Designing a minibinder for ribosomal protein bL9

A lone arginine juts from the helical side of the binding site on the large ribosomal subunit protein bL9 of Candidatus Doudnabacteria. Valines and glutamates surround it, and the site continues across neighbouring strands and loops. All structures and binding outcomes here are computational estimates, and none has been measured.

Target sequence: MKVILTKDVAGMGRAGDIKEVSDGHARNFLIPKHLALPATTDVLARVQKEEKEHQEKVKRLQEQAGTLKSKIENKTFIITVKDSGVHKLYSAIHEDQIAQEISKKIDLSIAPIQVIIKQAINTLGIHDAEIKLTDSIHATVKIEVKKQN

Starting minibinder, 94 residues: SRERARRRFDEAAELLRAWIRERPDDADARAVLELIRRAKARGWDEGDAAEARRIIRESDTPALSLLAVGTHRYAQGDPQWMTILFVAAEQIEQ

In silico complex, binder last:
């Protein structure tokens, strides 16, 4: 039977090690002496099943994010401002404005927390922003700030 | 990953809090709960490692020993921590 050691056992292993031992050794010595617990096939199968389900969930989220990235990567989103100076805006463009504009275009909701602005957007013209889709998948978008006619 | 570790530690901590409510004088259970908190916060030091080894060596409760083992292996970056915590949590629920 398989057991997990709960203490270090000389000649066998360290606490936490899973070992295949005879049923008699487990039932008559290791378990009664609190040196091991059963690591049954059912328990180990449940651990493997849960790991597999987690990996499938992560894969699905990555595939969904990859599709969204392909829709918005290097796309230009226009933000129109009513009032600005010659070159500078009176106030910078913020994450919520970008999130709102992208959400309109892609029929999906982008939250302001997903928008990463590395350099303040306070001039007319084209700027870069990043959209965090997952921890590992970001998309780069172009923001064109235009003055309202 | 860290999110999976956080979930496992949160489940273990919940089970330990229930254990402590039933056994308020169990100092080892309180010590394991603190080790879990330290491992989650990434503040793990040699004092925490020494306490984990003490619980493993001295506890008469196999499930608490396994929680200490799993927490210690997580802090060391040993991938077996998840299986160990799962088995330990199953034993506490019994």

Each variant is compared with the parent sequence, meaning the best design up to that point. All swaps are in the binder.

1. Problem: What happens with S65->L in helix 4 and Q91->W in helix 5? Solution: The pair is expected to reduce affinity. Position 65 still rests on target T6 and position 91 on target L37, but binder D60 loses its backbone hydrogen bond to target H34, and binder P62 leaves T6. The bulkier side chains may displace that stretch of the binder, though neither swap is tested alone.

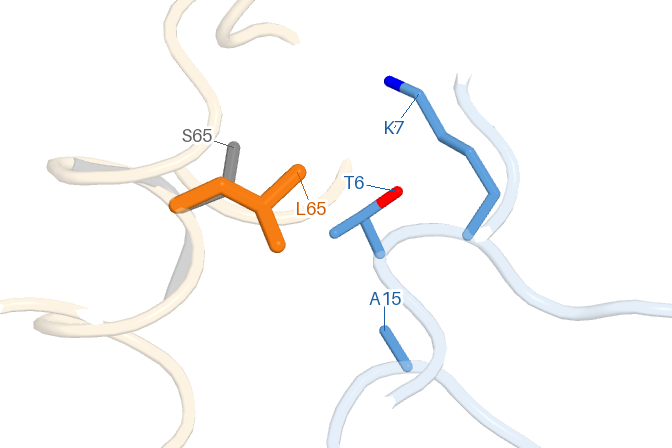
S65->L near target T6, K7 and A15, with the old side chain gray, the new one orange and target residues blue. Each close-up shows one of several predicted models, with close polar atoms joined by dashes; the text goes by what most predictions agree on, which may be fewer bonds.

2. Problem: How does I56->V in helix 3 fare? Solution: It is predicted to be neutral, and the parent sequence stays. Both residues make a backbone hydrogen bond to target K7, an interaction that plausibly has little need of isoleucine's extra carbon.

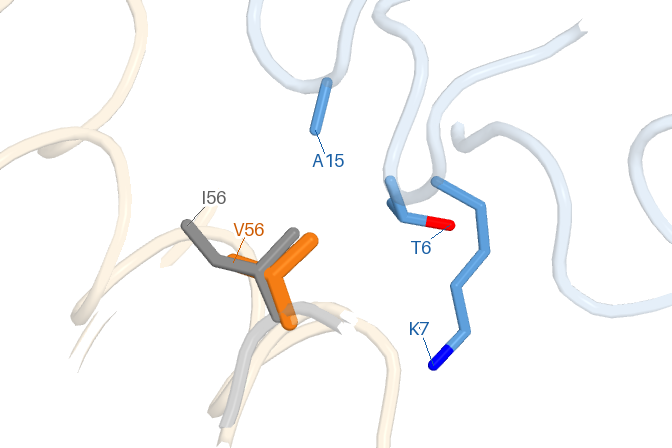
I56->V beside target T6, K7 and A15.

3. Problem: What follows from R4->S in helix 1 together with I84->T in helix 5? Solution: Computed binding goes down. Binder R4 forms a salt bridge with target E51 and lies against target H54, whereas the short serine makes no lasting contact. Binder I84 sits on target I4 and G16, which the smaller, more polar threonine only grazes. Binder R73 also loses its hydrogen bond to the backbone of target A15. Either swap could contribute.

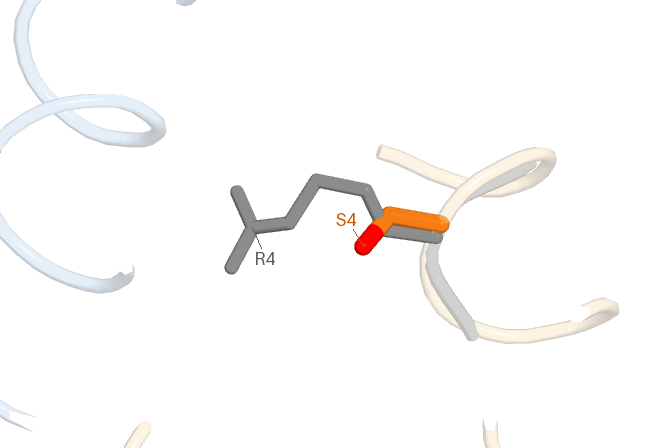
R4->S, with no target residue near enough to be drawn.

4. Problem: What is the effect of R73->Y in helix 4? Solution: This variant underperforms in silico. Tyrosine preserves the hydrogen bond to the backbone of target A15, but gives up arginine's salt bridge with target D17 and its contact with target G16. A hydrogen-bond donor alone seems a poor substitute for a flexible, positive side chain.

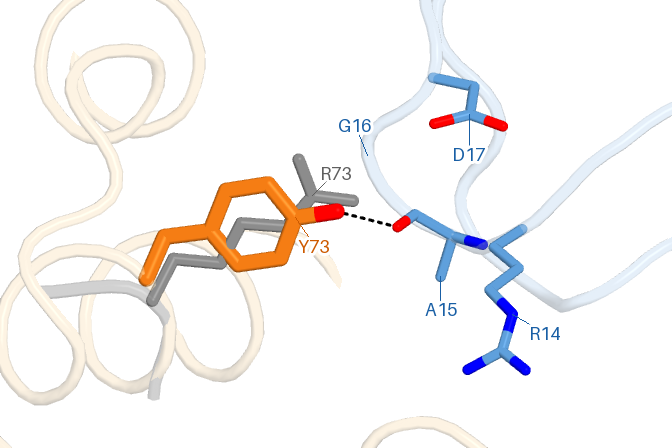
R73->Y facing target R14, A15, G16 and D17.

5. Problem: How do R57->D in helix 3 and Q91->N in helix 5 compare with the parent sequence? Solution: They bring a predicted gain, and both are carried forward. Position 57 brushes target K7 before and after, and the shorter amide at 91 still meets target L37. The new contact is elsewhere, a salt bridge from binder R53 to target D8. Reversing a nearby charge may help position R53, but the credit belongs to the pair.

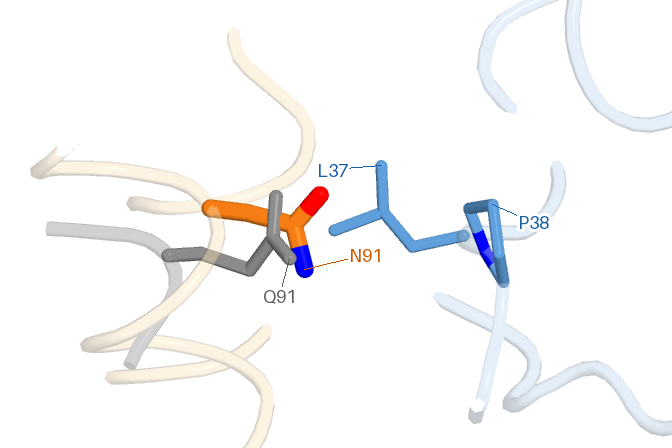
Q91->N next to target L37 and P38.

6. Problem: What comes of D57->A in helix 3 with M82->Y in helix 5? Solution: The combination is expected to enhance affinity and becomes the parent sequence. Where methionine only skims target V47 and E51, tyrosine lies against V47, E50 and E51 and hydrogen-bonds to E50. Binder A57 gains a backbone hydrogen bond to target K7, while binder T83 and F86 pick up target V47 and V43, respectively. The R53 salt bridge disappears, as does the contact of binder V87 with target I4. A closer fit at both the target's helix and its K7 loop may outweigh these losses.

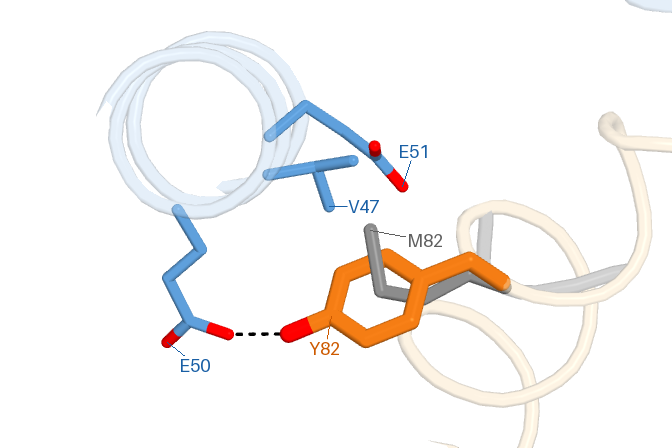
M82->Y alongside target V47, E50 and E51.

7. Problem: Suppose T71->V in helix 4 accompanies N91->Q in helix 5: what changes? Solution: Computed binding holds about level, and neither swap is kept. Position 71 has no persistent target contact with either residue, and both amides at 91 reach target L37. A new hydrogen bond from binder S65 to target K7 brings no evident net benefit.

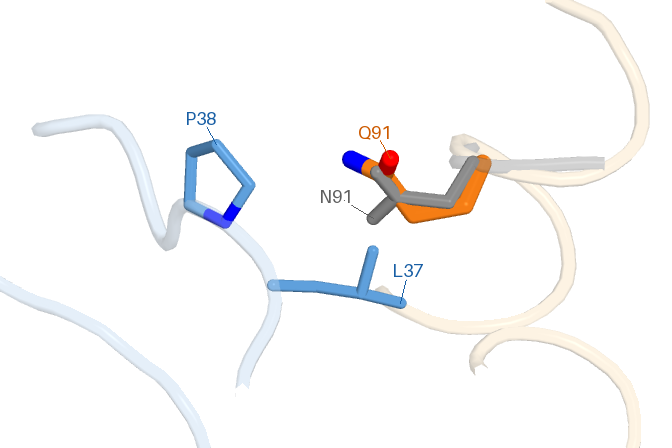
N91->Q by target L37 and P38.

8. Problem: What does P62->L in helix 4 do? Solution: It is predicted to be strongly deleterious. Proline nestles among target T6, H34 and L37, whereas the leucine variant cannot be placed reliably on the target, so its contacts are unknown. The compact, rigid ring may both fit this spot and shape the beginning of the helix.

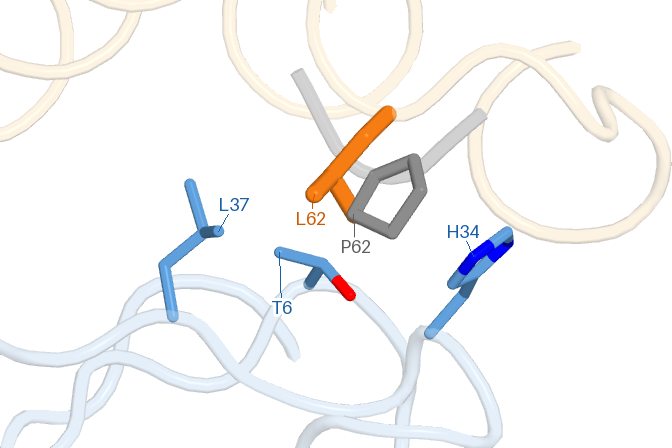
P62->L among target T6, H34 and L37.

9. Problem: How does the design respond to Y82->F in helix 5? Solution: Predicted affinity is essentially unchanged, and tyrosine stays. Phenylalanine retains contact with target V47 and E50 but lacks the hydrogen bond to E50 and the contact with E51. This suggests that the hydroxyl is dispensable when an aromatic ring covers the surface.

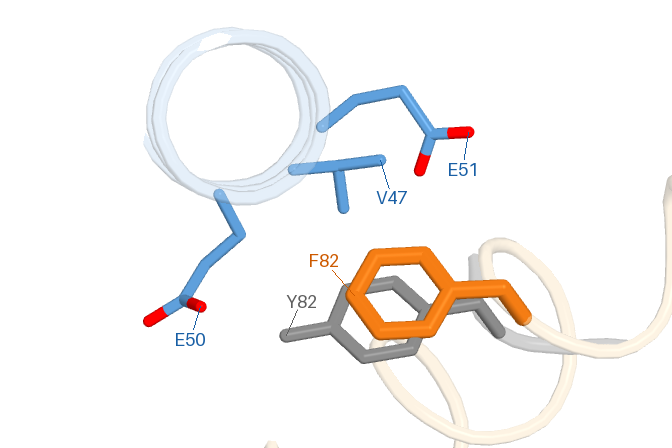
Y82->F with target V47, E50 and E51.

10. Problem: What about F86->L, one turn along helix 5? Solution: The result is a predicted loss. Phenylalanine spans target V43, R46 (the site's lone arginine), V47 and E50, while leucine reaches only R46 and V47. Binder Y82 also loses target E51, and binder R8 comes near the like charge of R46. Reduced coverage and charge repulsion may act together.

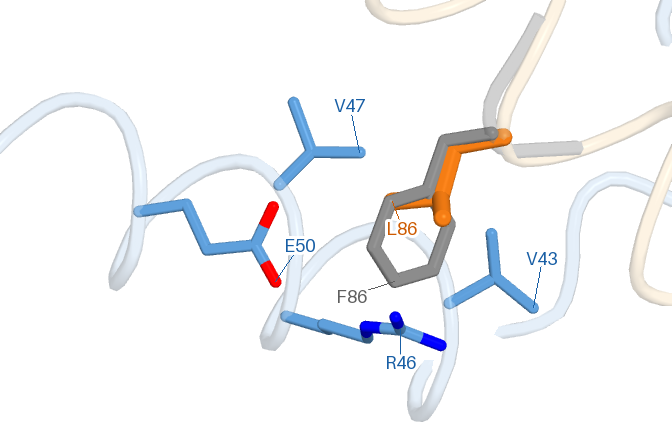
F86->L opposite target V43, R46, V47 and E50.

11. Problem: Where do F86->V and N91->D, both in helix 5, leave the design? Solution: Together they are predicted to be neutral, and the parent sequence stands. Valine touches only target V47, and aspartate stays on target L37. Binder R73 gains target G16, while binder Y82 loses target E51. Since valine covers even less than leucine, lost coverage alone cannot readily explain the previous variant. D91 may compensate, or avoiding the R8 repulsion may matter, but the contacts do not settle it.

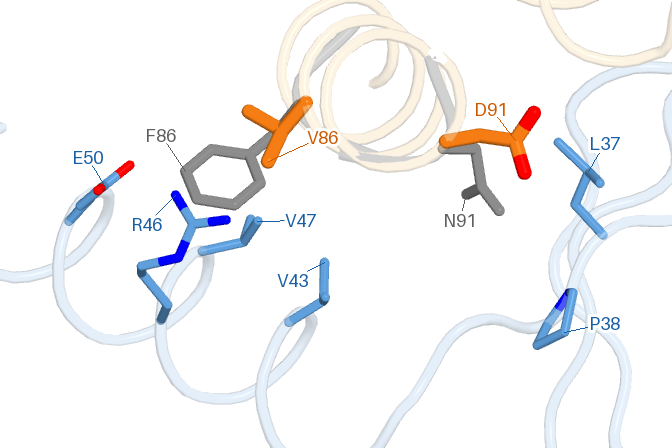
F86->V and N91->D with target L37, P38, V43, R46, V47 and E50.

12. Problem: What results from R4->A in helix 1? Solution: The swap is expected to reduce affinity. Alanine cannot form the salt bridge with target E51 and scarcely reaches target H54, and binder Y82 also slips off E51. Made alone, this swap supports a role for arginine's length and charge on this acidic part of the target helix.

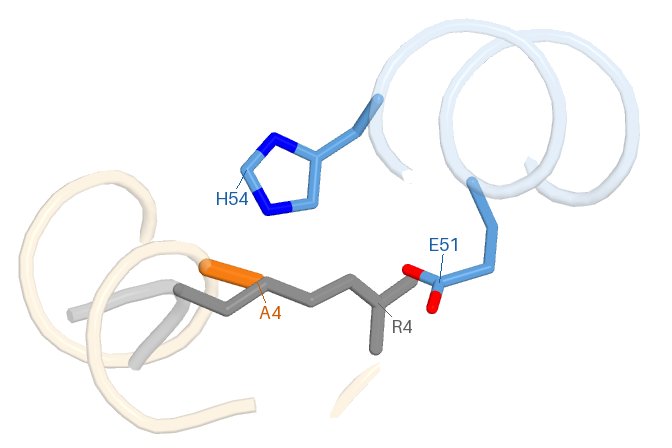
R4->A near target E51 and H54.

13. Problem: How does R73->D in helix 4 turn out? Solution: Computed binding goes down sharply. In the parent sequence, arginine bonds to the backbone of target A15 and pairs with target D17, but the variant yields no trustworthy bound arrangement. Aspartate cannot donate that hydrogen bond and would probably repel D17, which could explain why it fares worse than the uncharged tyrosine does.

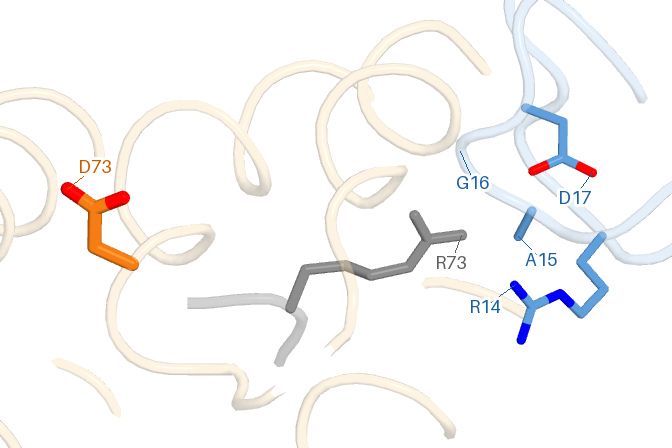
R73->D overlaid on the parent sequence's pose, near target R14, A15, G16 and D17.

14. Problem: What is the outcome of R4->E in helix 1 plus E90->A in helix 5? Solution: A large predicted loss follows. At position 4, a salt bridge with target E51 gives way to two negative charges close together. At 90, alanine forfeits the salt bridge with target R46 and most of the contact with target V43. Binder T83 also leaves target V47. Disrupting both charge pairs is a likely cause, though their shares are unknown.

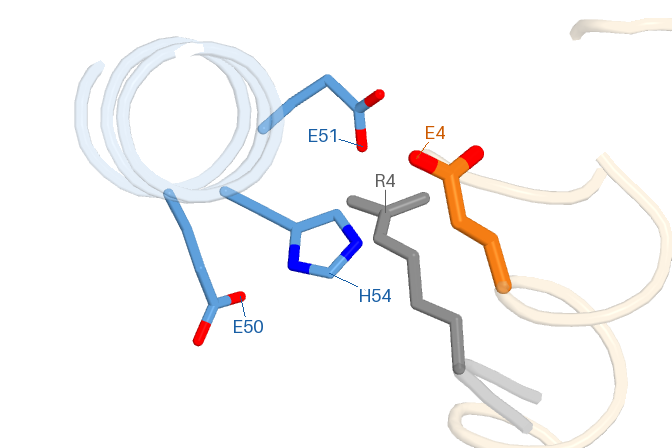
R4->E beside target E50, E51 and H54.

15. Problem: What happens with A63->E in helix 4? Solution: The variant outperforms the parent sequence in silico and replaces it. Alanine hardly reaches target L37, whereas glutamate lies against it, presumably through the nonpolar stem of its side chain. Binder N91 gains a hydrogen bond to the backbone of target P38, although binder Y82 loses target V47. With no new salt bridge, added reach is a likelier explanation than charge.

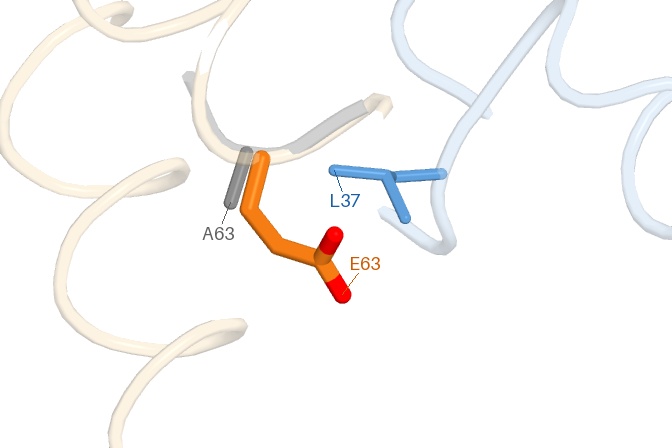
A63->E next to target L37.

16. Problem: How does R4->E in helix 1 fare with N91->L in helix 5? Solution: Affinity is expected to fall steeply. Glutamate touches and hydrogen-bonds to target H54, but the salt bridge with target E51 is gone. Leucine keeps target L37 yet loses the bond to the backbone of target P38, and binder F86 leaves target V43. Both variants containing R4->E suffer large predicted losses, which casts suspicion on the charge reversal, although each includes a second swap.

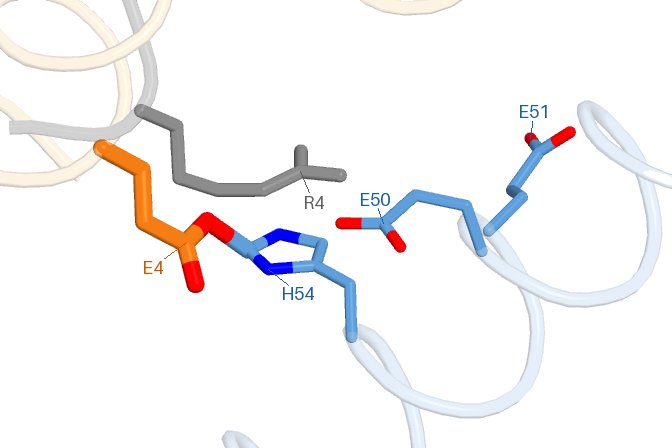
R4->E in this variant, with target E50, E51 and H54.

The best design overall is variant 15, which is predicted to bind far better than the starting minibinder. Its net swaps are R57->A, A63->E, M82->Y and Q91->N.

Final sequence: SRERARRRFDEAAELLRAWIRERPDDADARAVLELIRRAKARGWDEGDAAEARRIIAESDTPELSLLAVGTHRYAQGDPQWYTILFVAAENIEQ

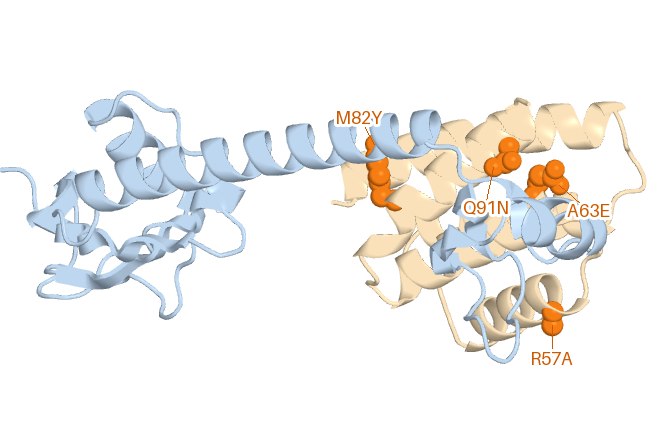
The final complex, with the target pale blue, the binder pale orange and side chains that differ from the start as orange spheres.

Along the target's helix, the predictions favor complementary charges around an aromatic patch. Binder R4 pairs with target E51, binder R8 with target E50, and binder E90 with target R46, though only R4 is tested alone. Tyrosine or phenylalanine serves at binder position 82. Phenylalanine at 86 is preferred to leucine, with valine tolerated alongside D91.

Across the target's strands and loops, the predictions favor proline at binder position 62, arginine at 73 near target A15 and D17, and the reach of glutamate at 63 toward target L37. Nonpolar binder residues L66 and I84 cover target I4, and a modest polar side chain suits position 91. Binder positions 56 and 57 hold target K7 through backbone hydrogen bonds, with isoleucine or valine acceptable at 56 and alanine sufficient at 57.

In the binder, the predictions disfavor leucine at 62 and removing or reversing the positive charge at 4 or 73. Large hydrophobic residues at 91 also warrant caution, though that evidence comes only from paired swaps.